# Designing an antibody Fv against a Deinococcus Roadblock/LC7 domain protein

Target sequence: MVAAPPTPDRVRQQAQMFVAGLSVLPGVTAACAFDPQGEPLTTPDLLSAQVGTYLKFLLTAAQTLAPHLRTGLPLKAAQLEFQDRVLVVCPFEGGFAAVLVRDTPGASSVKAWMRSRMG

Starting Fv: VH: QVQLVESGGGLVKPGGSLRLSCAASGFTFSASHMTWIRQAPGQGLEWVSYISFNSDKIYYADSVKGRFTISRDNAKNSLFLQMNSLRVEDTAVYYCARPATVSVPSVWGQGTTVTVSS VL: DIQMTQSPSSLSASVGDRVTITCRASQSTSYDLNWYQQKPGKAPKLLIYADKYLYSGVPSRFSGSGSGTDFTLTISSLQPEDFATYYCQQYGESGTYTFGQGTRLEIK

Predicted structure:
């Protein structure tokens, strides 16, 4: 028995629940979810909507890399470490979450939280 | 755009009750945490209460615990504060606010005034 | 619980001056520090979030700096519309928001 793909309304609802849960984690500065085209699924508020467009390209490049590393898909997470903030990008079925955090321990908590919600 | 509009303030005697409402628009209310913050005349800002998007986490300032009840109706995009056993020191402008993350109340309403006086 | 102490409590300055307001937290946390502007009779407006990031629509003459327990809001060239009270704020773990006592800025 093969599970049917989620509907667009279900994906939007799940994205909203992810961002609501992520936004309470310690050290989270901003969080938003985007569809595969980089359009916001949640209110961007503190992140610009253009972040989704740039991250779409980042994720595409990362996922294209996987067969060259002989590793599996989908990509579980990407992490960009800036001077004083860390960006975590977590793909999920129907989109991706982008979470800006203060430091690497916060980034690890975000990834663990998302892993626990993705079955 | 994103708007929060408080209502329900007024004049009430000590020991009385009031119910404040906050009508939300321009964002997905059912996915947003909400908070109440107050300001007594001539004073600074004081946090009152917080409620998570699904009401599974609710916190109160010690000064209001047991007397105030925060609630929400996600179907009606509304936040509420039931205030019982009011005291003179509860006199304030009450703001509802939307946190962008739990740590950043980014959007504030214009406030509603509660006066507790004999 | 965290306590936030602002300095000074009030100040007067002239248009064009550089103004600095400080905020000291009683202990360091893993949560960010925010700055708000409030004009008389109006709701507070977010100016700076996460210590240093300008909120949308905030003029670039405002800046935030600091980390740990010591934080600073700077207005590089004071304008007449900057007359207001300024608050710093942090989030504590049980949903608690803690505000500084405020700094009233008056324009000479």
């Amino acid at each position: 028995m093969v599970a049917a793909p989620p509907t667009p309304d279900r994906v939007r609802q799940q994205a909203q629940m992810f961002v609501a849960g992520l936004s309470v984690l310690p050290g989270v500065t901003a969080a938003c979810a985007f569809d595969p085209q980089g359009e916001p699924l949640t209110t961007p508020d503190l992140l610009s909507a253009q972040v989704g467009t740039y991250l779409k390209f980042l994720l595409t490049a990362a996922q294209t890399l996987a067969p060259h590393l002989r590793t599996g898909l989908p990509l579980k997470a990407a992490q960009l470490e800036f001077q004083d903030r860390v960006l975590v990008v977590c793909p999920f079925e129907g989109g991706f979450a982008a979470v800006l955090v203060r430091d690497t321990p916060g980034a690890s908590s975000v990834k663990a939280w998302m892993r626990s919600r993705m079955g | 755009q994103v708007q929060l509009v408080e209502s329900g303030g007024g004049l009430v005697k000590p020991g009385g009750s009031l119910r404040l409402s906050c009508a939300a628009s321009g964002f997905t209310f059912s996915a947003s945490h909400m908070t109440w913050i107050r300001q007594a005349p001539g004073q600074g800002l004081e946090w009152v209460s917080y409620i998570s998007f699904n009401s599974d986490k609710i916190y109160y300032a010690d000064s209001v615990k047991g007397r105030f009840t925060i609630s929400r109706d996600n179907a009606k995009n509304s936040l509420f504060l039931q205030m019982n056993s009011l005291r003179v020191e509860d006199t304030a402008v009450y703001y509802c606010a939307r946190p962008a993350t739990v740590s950043v109340p980014s959007v504030w309403g214009q406030g509603t005034t509660v006066t507790v006086s004999s | 619980d965290i306590q936030m102490t602002q300095s000074p409590s009030s100040l007067s300055a002239s248009v064009g001056d550089r103004v600095t307001i400080t905020c000291r937290a009683s202990q360091s946390t893993s949560y960010d520090l925010n700055w708000y502007q409030q004009k008389p009779g109006k709701a507070p407006k977010l100016l700076i979030y996460a210590d240093k990031y300008l909120y949308s629509g905030v003029p670039s003459r405002f800046s935030g700096s600091g980390s740990g327990t010591d934080f600073t809001l700077t207005i590089s060239s004071l304008q007449p519309e900057d007359f207001a009270t300024y608050y710093c704020q942090q989030y504590g773990e049980s949903g608690t928001y803690t505000f500084g006592q405020g700094t009233r800025l008056e324009i000479k």

The site on this Roadblock/LC7 domain-containing protein includes a helical face running from Gln13 to Val24, a strand carrying Thr29 and Ala30, and loops bearing Pro26, Pro44, Asp45, Leu46, Asp84, Arg85, Arg102 and Asp103. Binder residues take the prefix H: (heavy chain) or L: (light chain), target residues have none, and each chain is numbered sequentially.

Every structure and binding change here is computed rather than measured. Each candidate is built on, and compared with, the best design so far, called the template.

## 1. H:F53Y, L:S30T, L:Y31H and L:Y53G

Which binds more strongly, this candidate or the template?

Prediction: The template does.

In the template, H:Phe53 rests on Met17 and Ala20, L:Tyr31 on Pro26 and L:Tyr53 on Arg85, while L:Ser30 only grazes the target. The mutations make the first two rings more polar and delete the third. The candidate cannot be placed reliably, and no single mutation can be blamed.

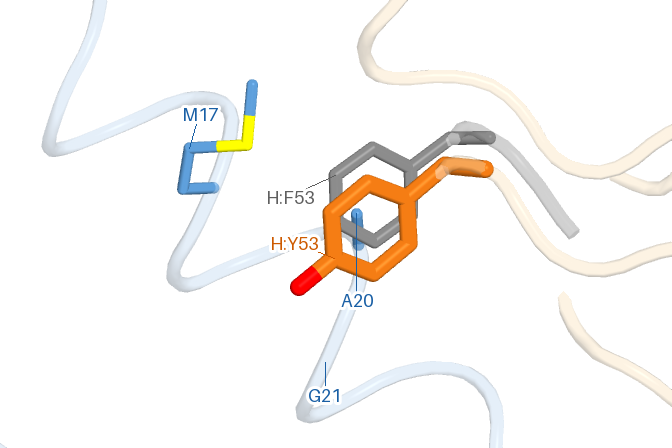
H:F53Y beside Met17, Ala20 and Gly21, with the old side chain gray, the new one orange and the target blue. Here and below, any dashes link polar atoms that lie close in one sampled model; some don't hold up in repeat predictions, and the text doesn't count them.

## 2. L:S30F, L:D32E, L:Y49W and L:A50F

Are these four mutations worth making?

Prediction: Probably not; binding falls sharply.

L:Asp32 forms salt bridges with Arg85 and Arg102, and framework residue L:Tyr49 and neighbouring L:Ala50 both lie against Thr29. All four replacements are larger, so crowding is plausible, although the candidate's position is too uncertain to show it.

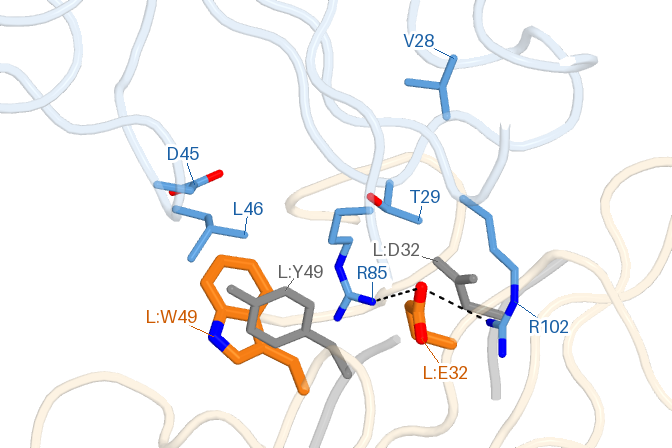
L:D32E and L:Y49W near Thr29, Leu46, Arg85 and Arg102.

## 3. L:E93Y

Does L:E93Y make a better or a worse binder?

Prediction: Neither; it stays comparable.

This CDR-L3 position makes no lasting contact as glutamate or tyrosine, which probably explains the indifference. L:Asp32 loses some packing on Arg102 without evident cost. The template stays.

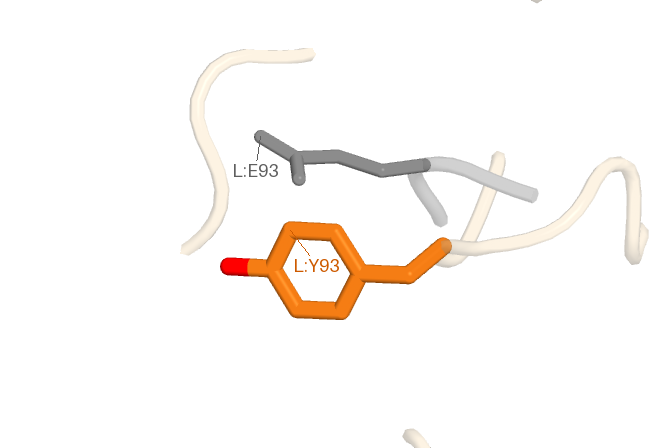
L:E93Y, with no target residue near enough to draw.

## 4. L:Y55E

Would L:Y55E hurt binding?

Prediction: Yes, badly.

L:Tyr55 in CDR-L2 lies against Leu46. Glutamate removes that aromatic surface and may bring negative charge close to Asp45. The model finds no dependable pose, but the loss suggests that this hydrophobic spot tolerates charge poorly.

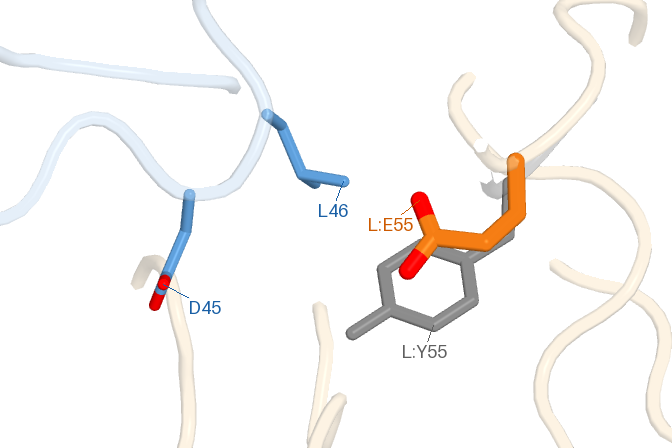
L:Y55E beside Asp45 and Leu46.

## 5. L:Y53Q

What does L:Y53Q do to binding strength?

Prediction: It is essentially unaffected.

The tyrosine leans on Arg85, whereas glutamine keeps no stable contact. That packing therefore seems dispensable: two nearby tyrosines in one loop can matter very differently. The template retains L:Tyr53.

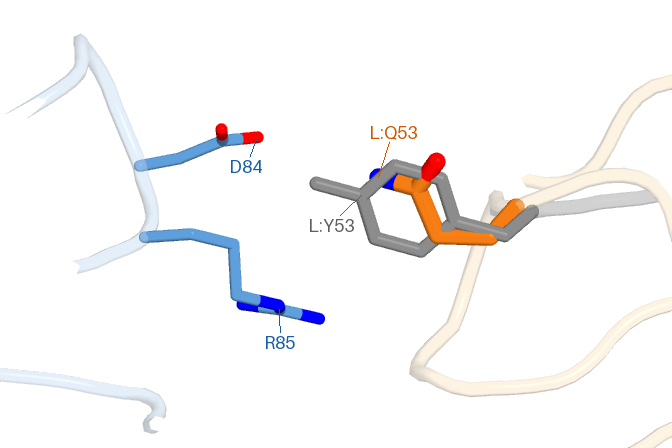
L:Y53Q near Asp84 and Arg85.

## 6. H:F27M, H:T101L, L:S30M and L:Y31G

How does this candidate rank against the template?

Prediction: The template binds more strongly.

H:Thr101 in CDR-H3 sits against Ser23 and Ala30, where leucine may be too bulky. Glycine removes the ring that covers Pro26, while H:Phe27 and L:Ser30 only skim the target. With no trustworthy pose, these effects cannot be separated.

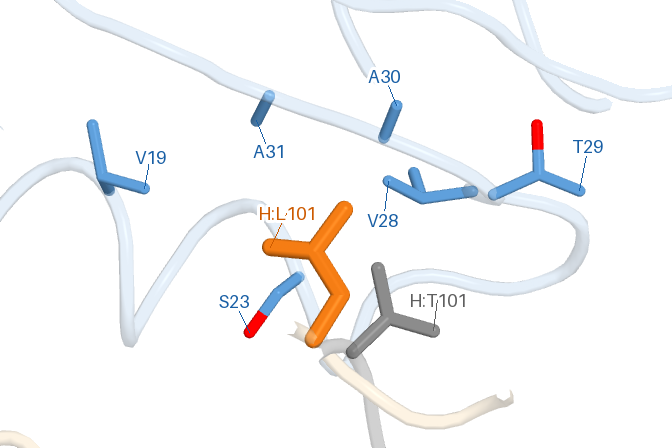
H:T101L among Ser23, Val28, Thr29 and Ala30.

## 7. H:V102I

Is H:V102I worth making?

Prediction: Probably, yes; binding improves.

The valine packs on Ser23 and Val24 and makes a backbone-to-backbone hydrogen bond with Ser23. Isoleucine keeps that bond and the Val24 contact, though not the Ser23 packing. Its extra carbon may cover Val24 better, but the contacts alone do not explain the gain. This candidate becomes the template.

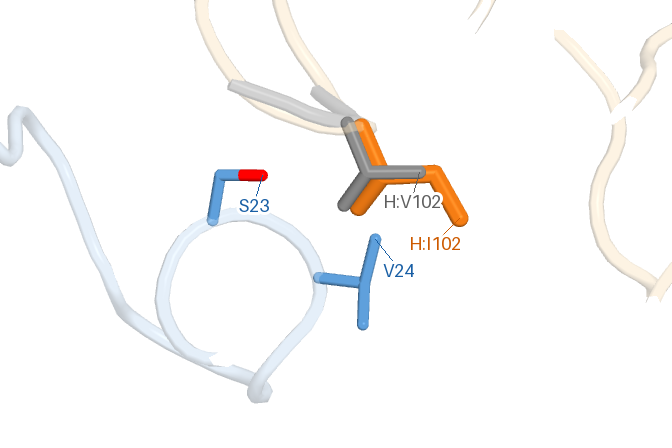
H:V102I beside Ser23 and Val24.

## 8. L:D32Y

Is the binder better or worse with L:D32Y?

Prediction: Much worse.

The aspartate in CDR-L1 hydrogen-bonds to Thr29 and pairs with Arg85 and Arg102. Tyrosine is neutral and far larger, so it cannot replace those salt bridges and may not fit. No reliable pose emerges, and the small acid looks like an anchor.

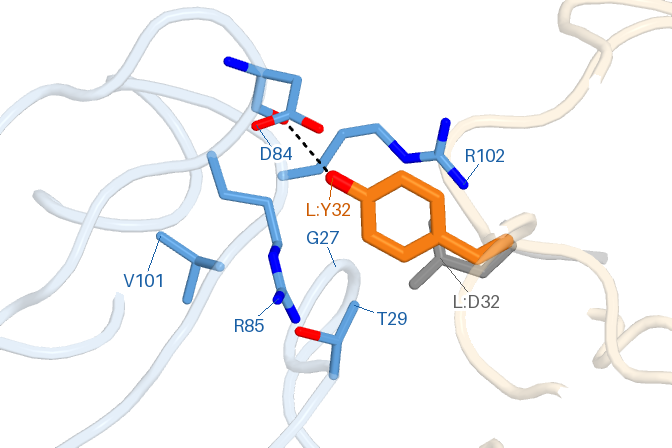
L:D32Y near Thr29, Arg85 and Arg102.

## 9. H:T101Y, H:S106G, L:Y53L and L:Y55K

Would these mutations weaken the hold on the target?

Prediction: Yes, severely.

In the current template, H:Ser106 and L:Tyr55 both hydrogen-bond to Asp45, and L:Tyr53 touches Arg85. Lysine might complement Asp45, but it sacrifices the ring on Leu46. Tyrosine also adds considerable bulk where H:Thr101 meets Ser23. Either could contribute, though the candidate's placement is unresolved.

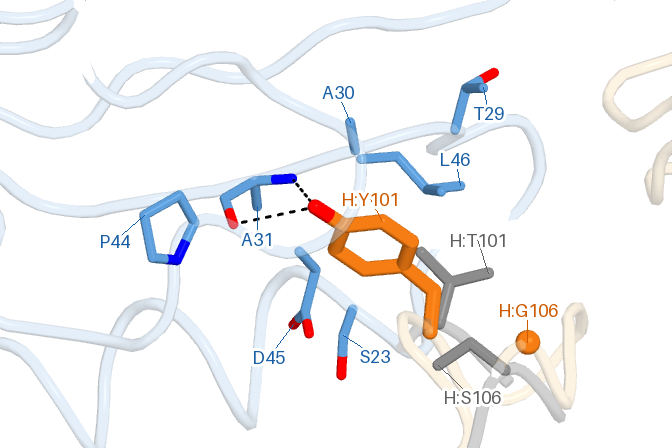
H:T101Y and H:S106G with Ser23, Ala30, Asp45 and Leu46.

## 10. H:S106T and L:Y49F

What impact does this pair have on binding strength?

Prediction: Binding strength increases.

L:Phe49 keeps the tyrosine's packing on Thr29 and Leu46 but loses its hydrogen bond to the Leu46 backbone. H:Thr106 brushes Leu46 instead of bonding to Asp45, and L:Tyr55 also releases Asp45.

Hydrogen bonds must repay the cost of displacing water, so a less polar surface may suit Leu46 better. Neither mutation is tested alone, and both enter the template.

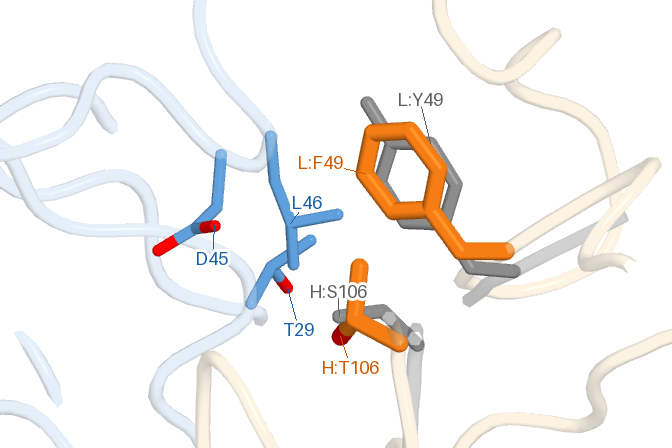
L:Y49F and H:S106T around Thr29, Asp45 and Leu46.

## 11. H:R98V and L:D51E

Which binds more strongly, the template or this double mutant?

Prediction: Neither; they look equivalent.

H:Val98 trades the arginine's salt bridge with Asp45 for packing on Pro44. L:Asp51 scarcely reaches Arg85 and Arg102 in this template, while the longer glutamate pairs with both. Elsewhere, packing on Ala30 appears and hydrogen bonds to Gln16 and Ser23 vanish. Gains and losses may cancel, and the template stays.

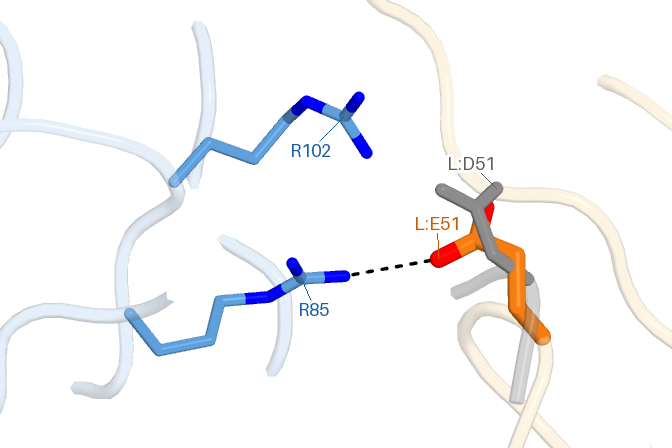
L:D51E beside Arg85 and Arg102.

## 12. H:T101Q

Is H:T101Q a worthwhile mutation?

Prediction: Probably not; binding drops steeply.

Glutamine keeps the threonine's contact with Ser23, adds packing on Thr29 and hydrogen-bonds to the backbone of Val28 and Thr29. These additions do not explain the loss. The longer side chain may strain a tight fit, and L:Tyr53 does slip off Arg85. Every other larger residue tried here so far also belongs to a losing candidate.

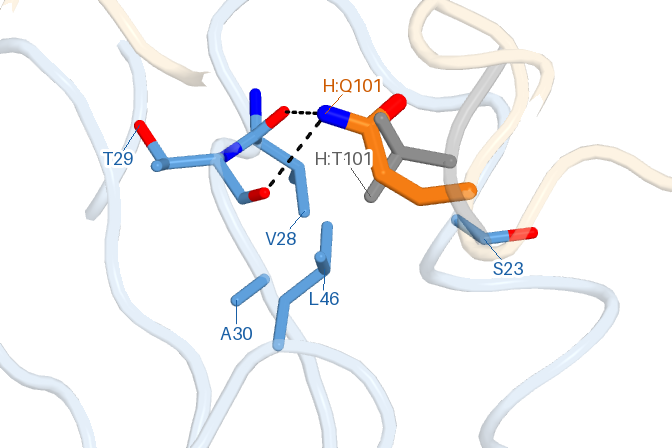
H:T101Q among Ser23, Val28, Thr29 and Ala30.

## 13. H:F53W, H:T101H, L:Y53E and L:Y55R

Do these mutations give a better or a worse binder?

Prediction: A far worse one.

Tryptophan enlarges the ring on Met17 and Ala20, and histidine adds bulk beside Ser23. Charges replace L:Tyr53, now lying on Thr29, Arg85 and Leu100, and L:Tyr55 on Leu46. The pose is uncertain and the blame cannot be divided, but the result fits earlier losses involving H:Thr101 and L:Tyr55.

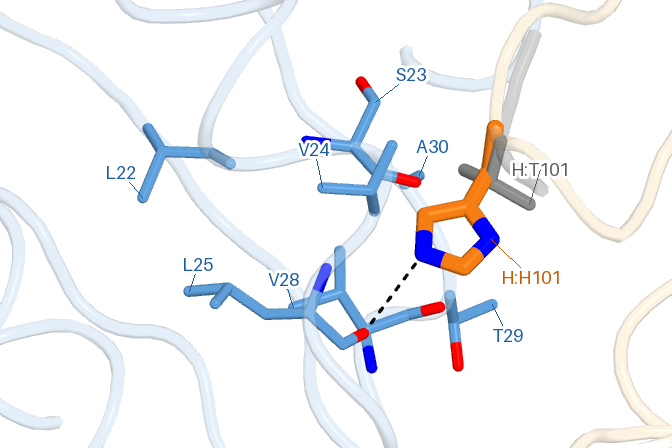
H:T101H near Ser23, Val24, Val28 and Thr29.

## 14. H:S30D, H:R98V, L:S30Y and L:D51E

Would this combination hurt binding?

Prediction: No, it should help.

H:Asp30 hydrogen-bonds to Gln13, where serine had no lasting contact. L:Tyr30 keeps its serine's backbone bond to Arg102, spreads over Pro26, Gly27, Arg102 and Asp103, and hydrogen-bonds to Asp103. H:Val98 again packs on Pro44, and L:Glu51 pairs with Arg85 and Arg102.

Those last two mutations are neutral together in candidate 11, so the gain probably involves one or both serine replacements. All four are kept.

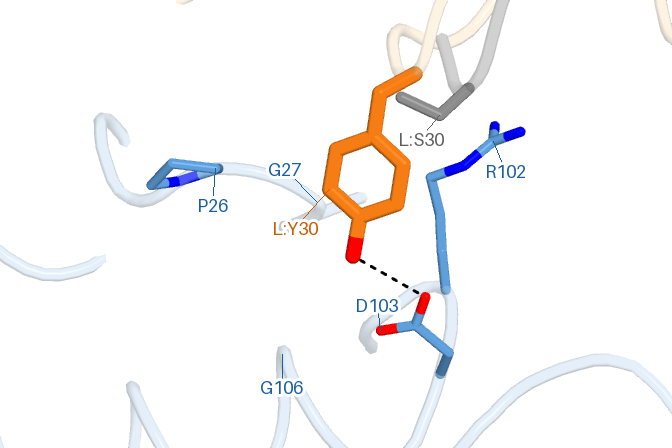
L:S30Y with Pro26, Gly27, Arg102 and Asp103.

## The final design

Candidate 14 is the best overall, carrying H:S30D, H:R98V, H:V102I, H:S106T, L:S30Y, L:Y49F and L:D51E. It is predicted to bind far better than the starting Fv, with a confidently modelled interface.

Final sequence: VH: QVQLVESGGGLVKPGGSLRLSCAASGFTFDASHMTWIRQAPGQGLEWVSYISFNSDKIYYADSVKGRFTISRDNAKNSLFLQMNSLRVEDTAVYYCAVPATISVPTVWGQGTTVTVSS VL: DIQMTQSPSSLSASVGDRVTITCRASQSTYYDLNWYQQKPGKAPKLLIFAEKYLYSGVPSRFSGSGSGTDFTLTISSLQPEDFATYYCQQYGESGTYTFGQGTRLEIK

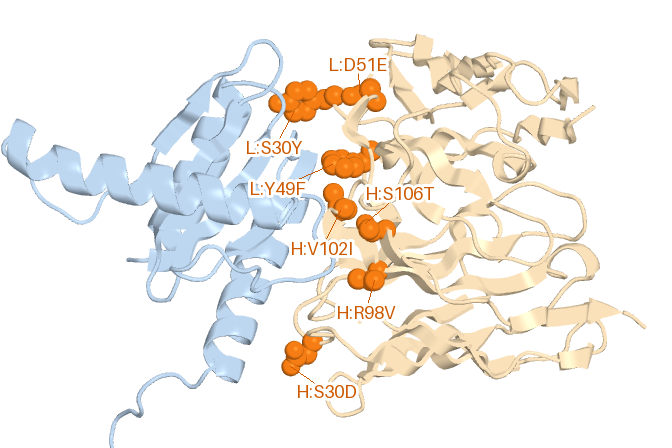
The whole final complex, with the target pale blue, the binder pale orange and the mutated side chains as orange spheres.

## What this target wants

The predictions favor acidic side chains facing Arg85 and Arg102, above all L:Asp32, with L:Glu51 alongside. Around Pro44 and Leu46 they favor uncharged packing from L:Tyr55, L:Phe49 and H:Thr106, while direct bonds to Asp45 appear expendable.

Along the helix, the preferred design has H:Ile102 on Val24, compact H:Thr101 by Ser23 and H:Phe53 on Met17 and Ala20. At the edges, L:Tyr30 and H:Asp30 add contacts, though their separate contributions are unknown.

The computed results argue against enlarging H:Thr101, putting a charge in place of L:Tyr55 or exchanging L:Asp32 for a bulky neutral residue. They also caution that extra hydrogen bonds need not mean stronger predicted binding.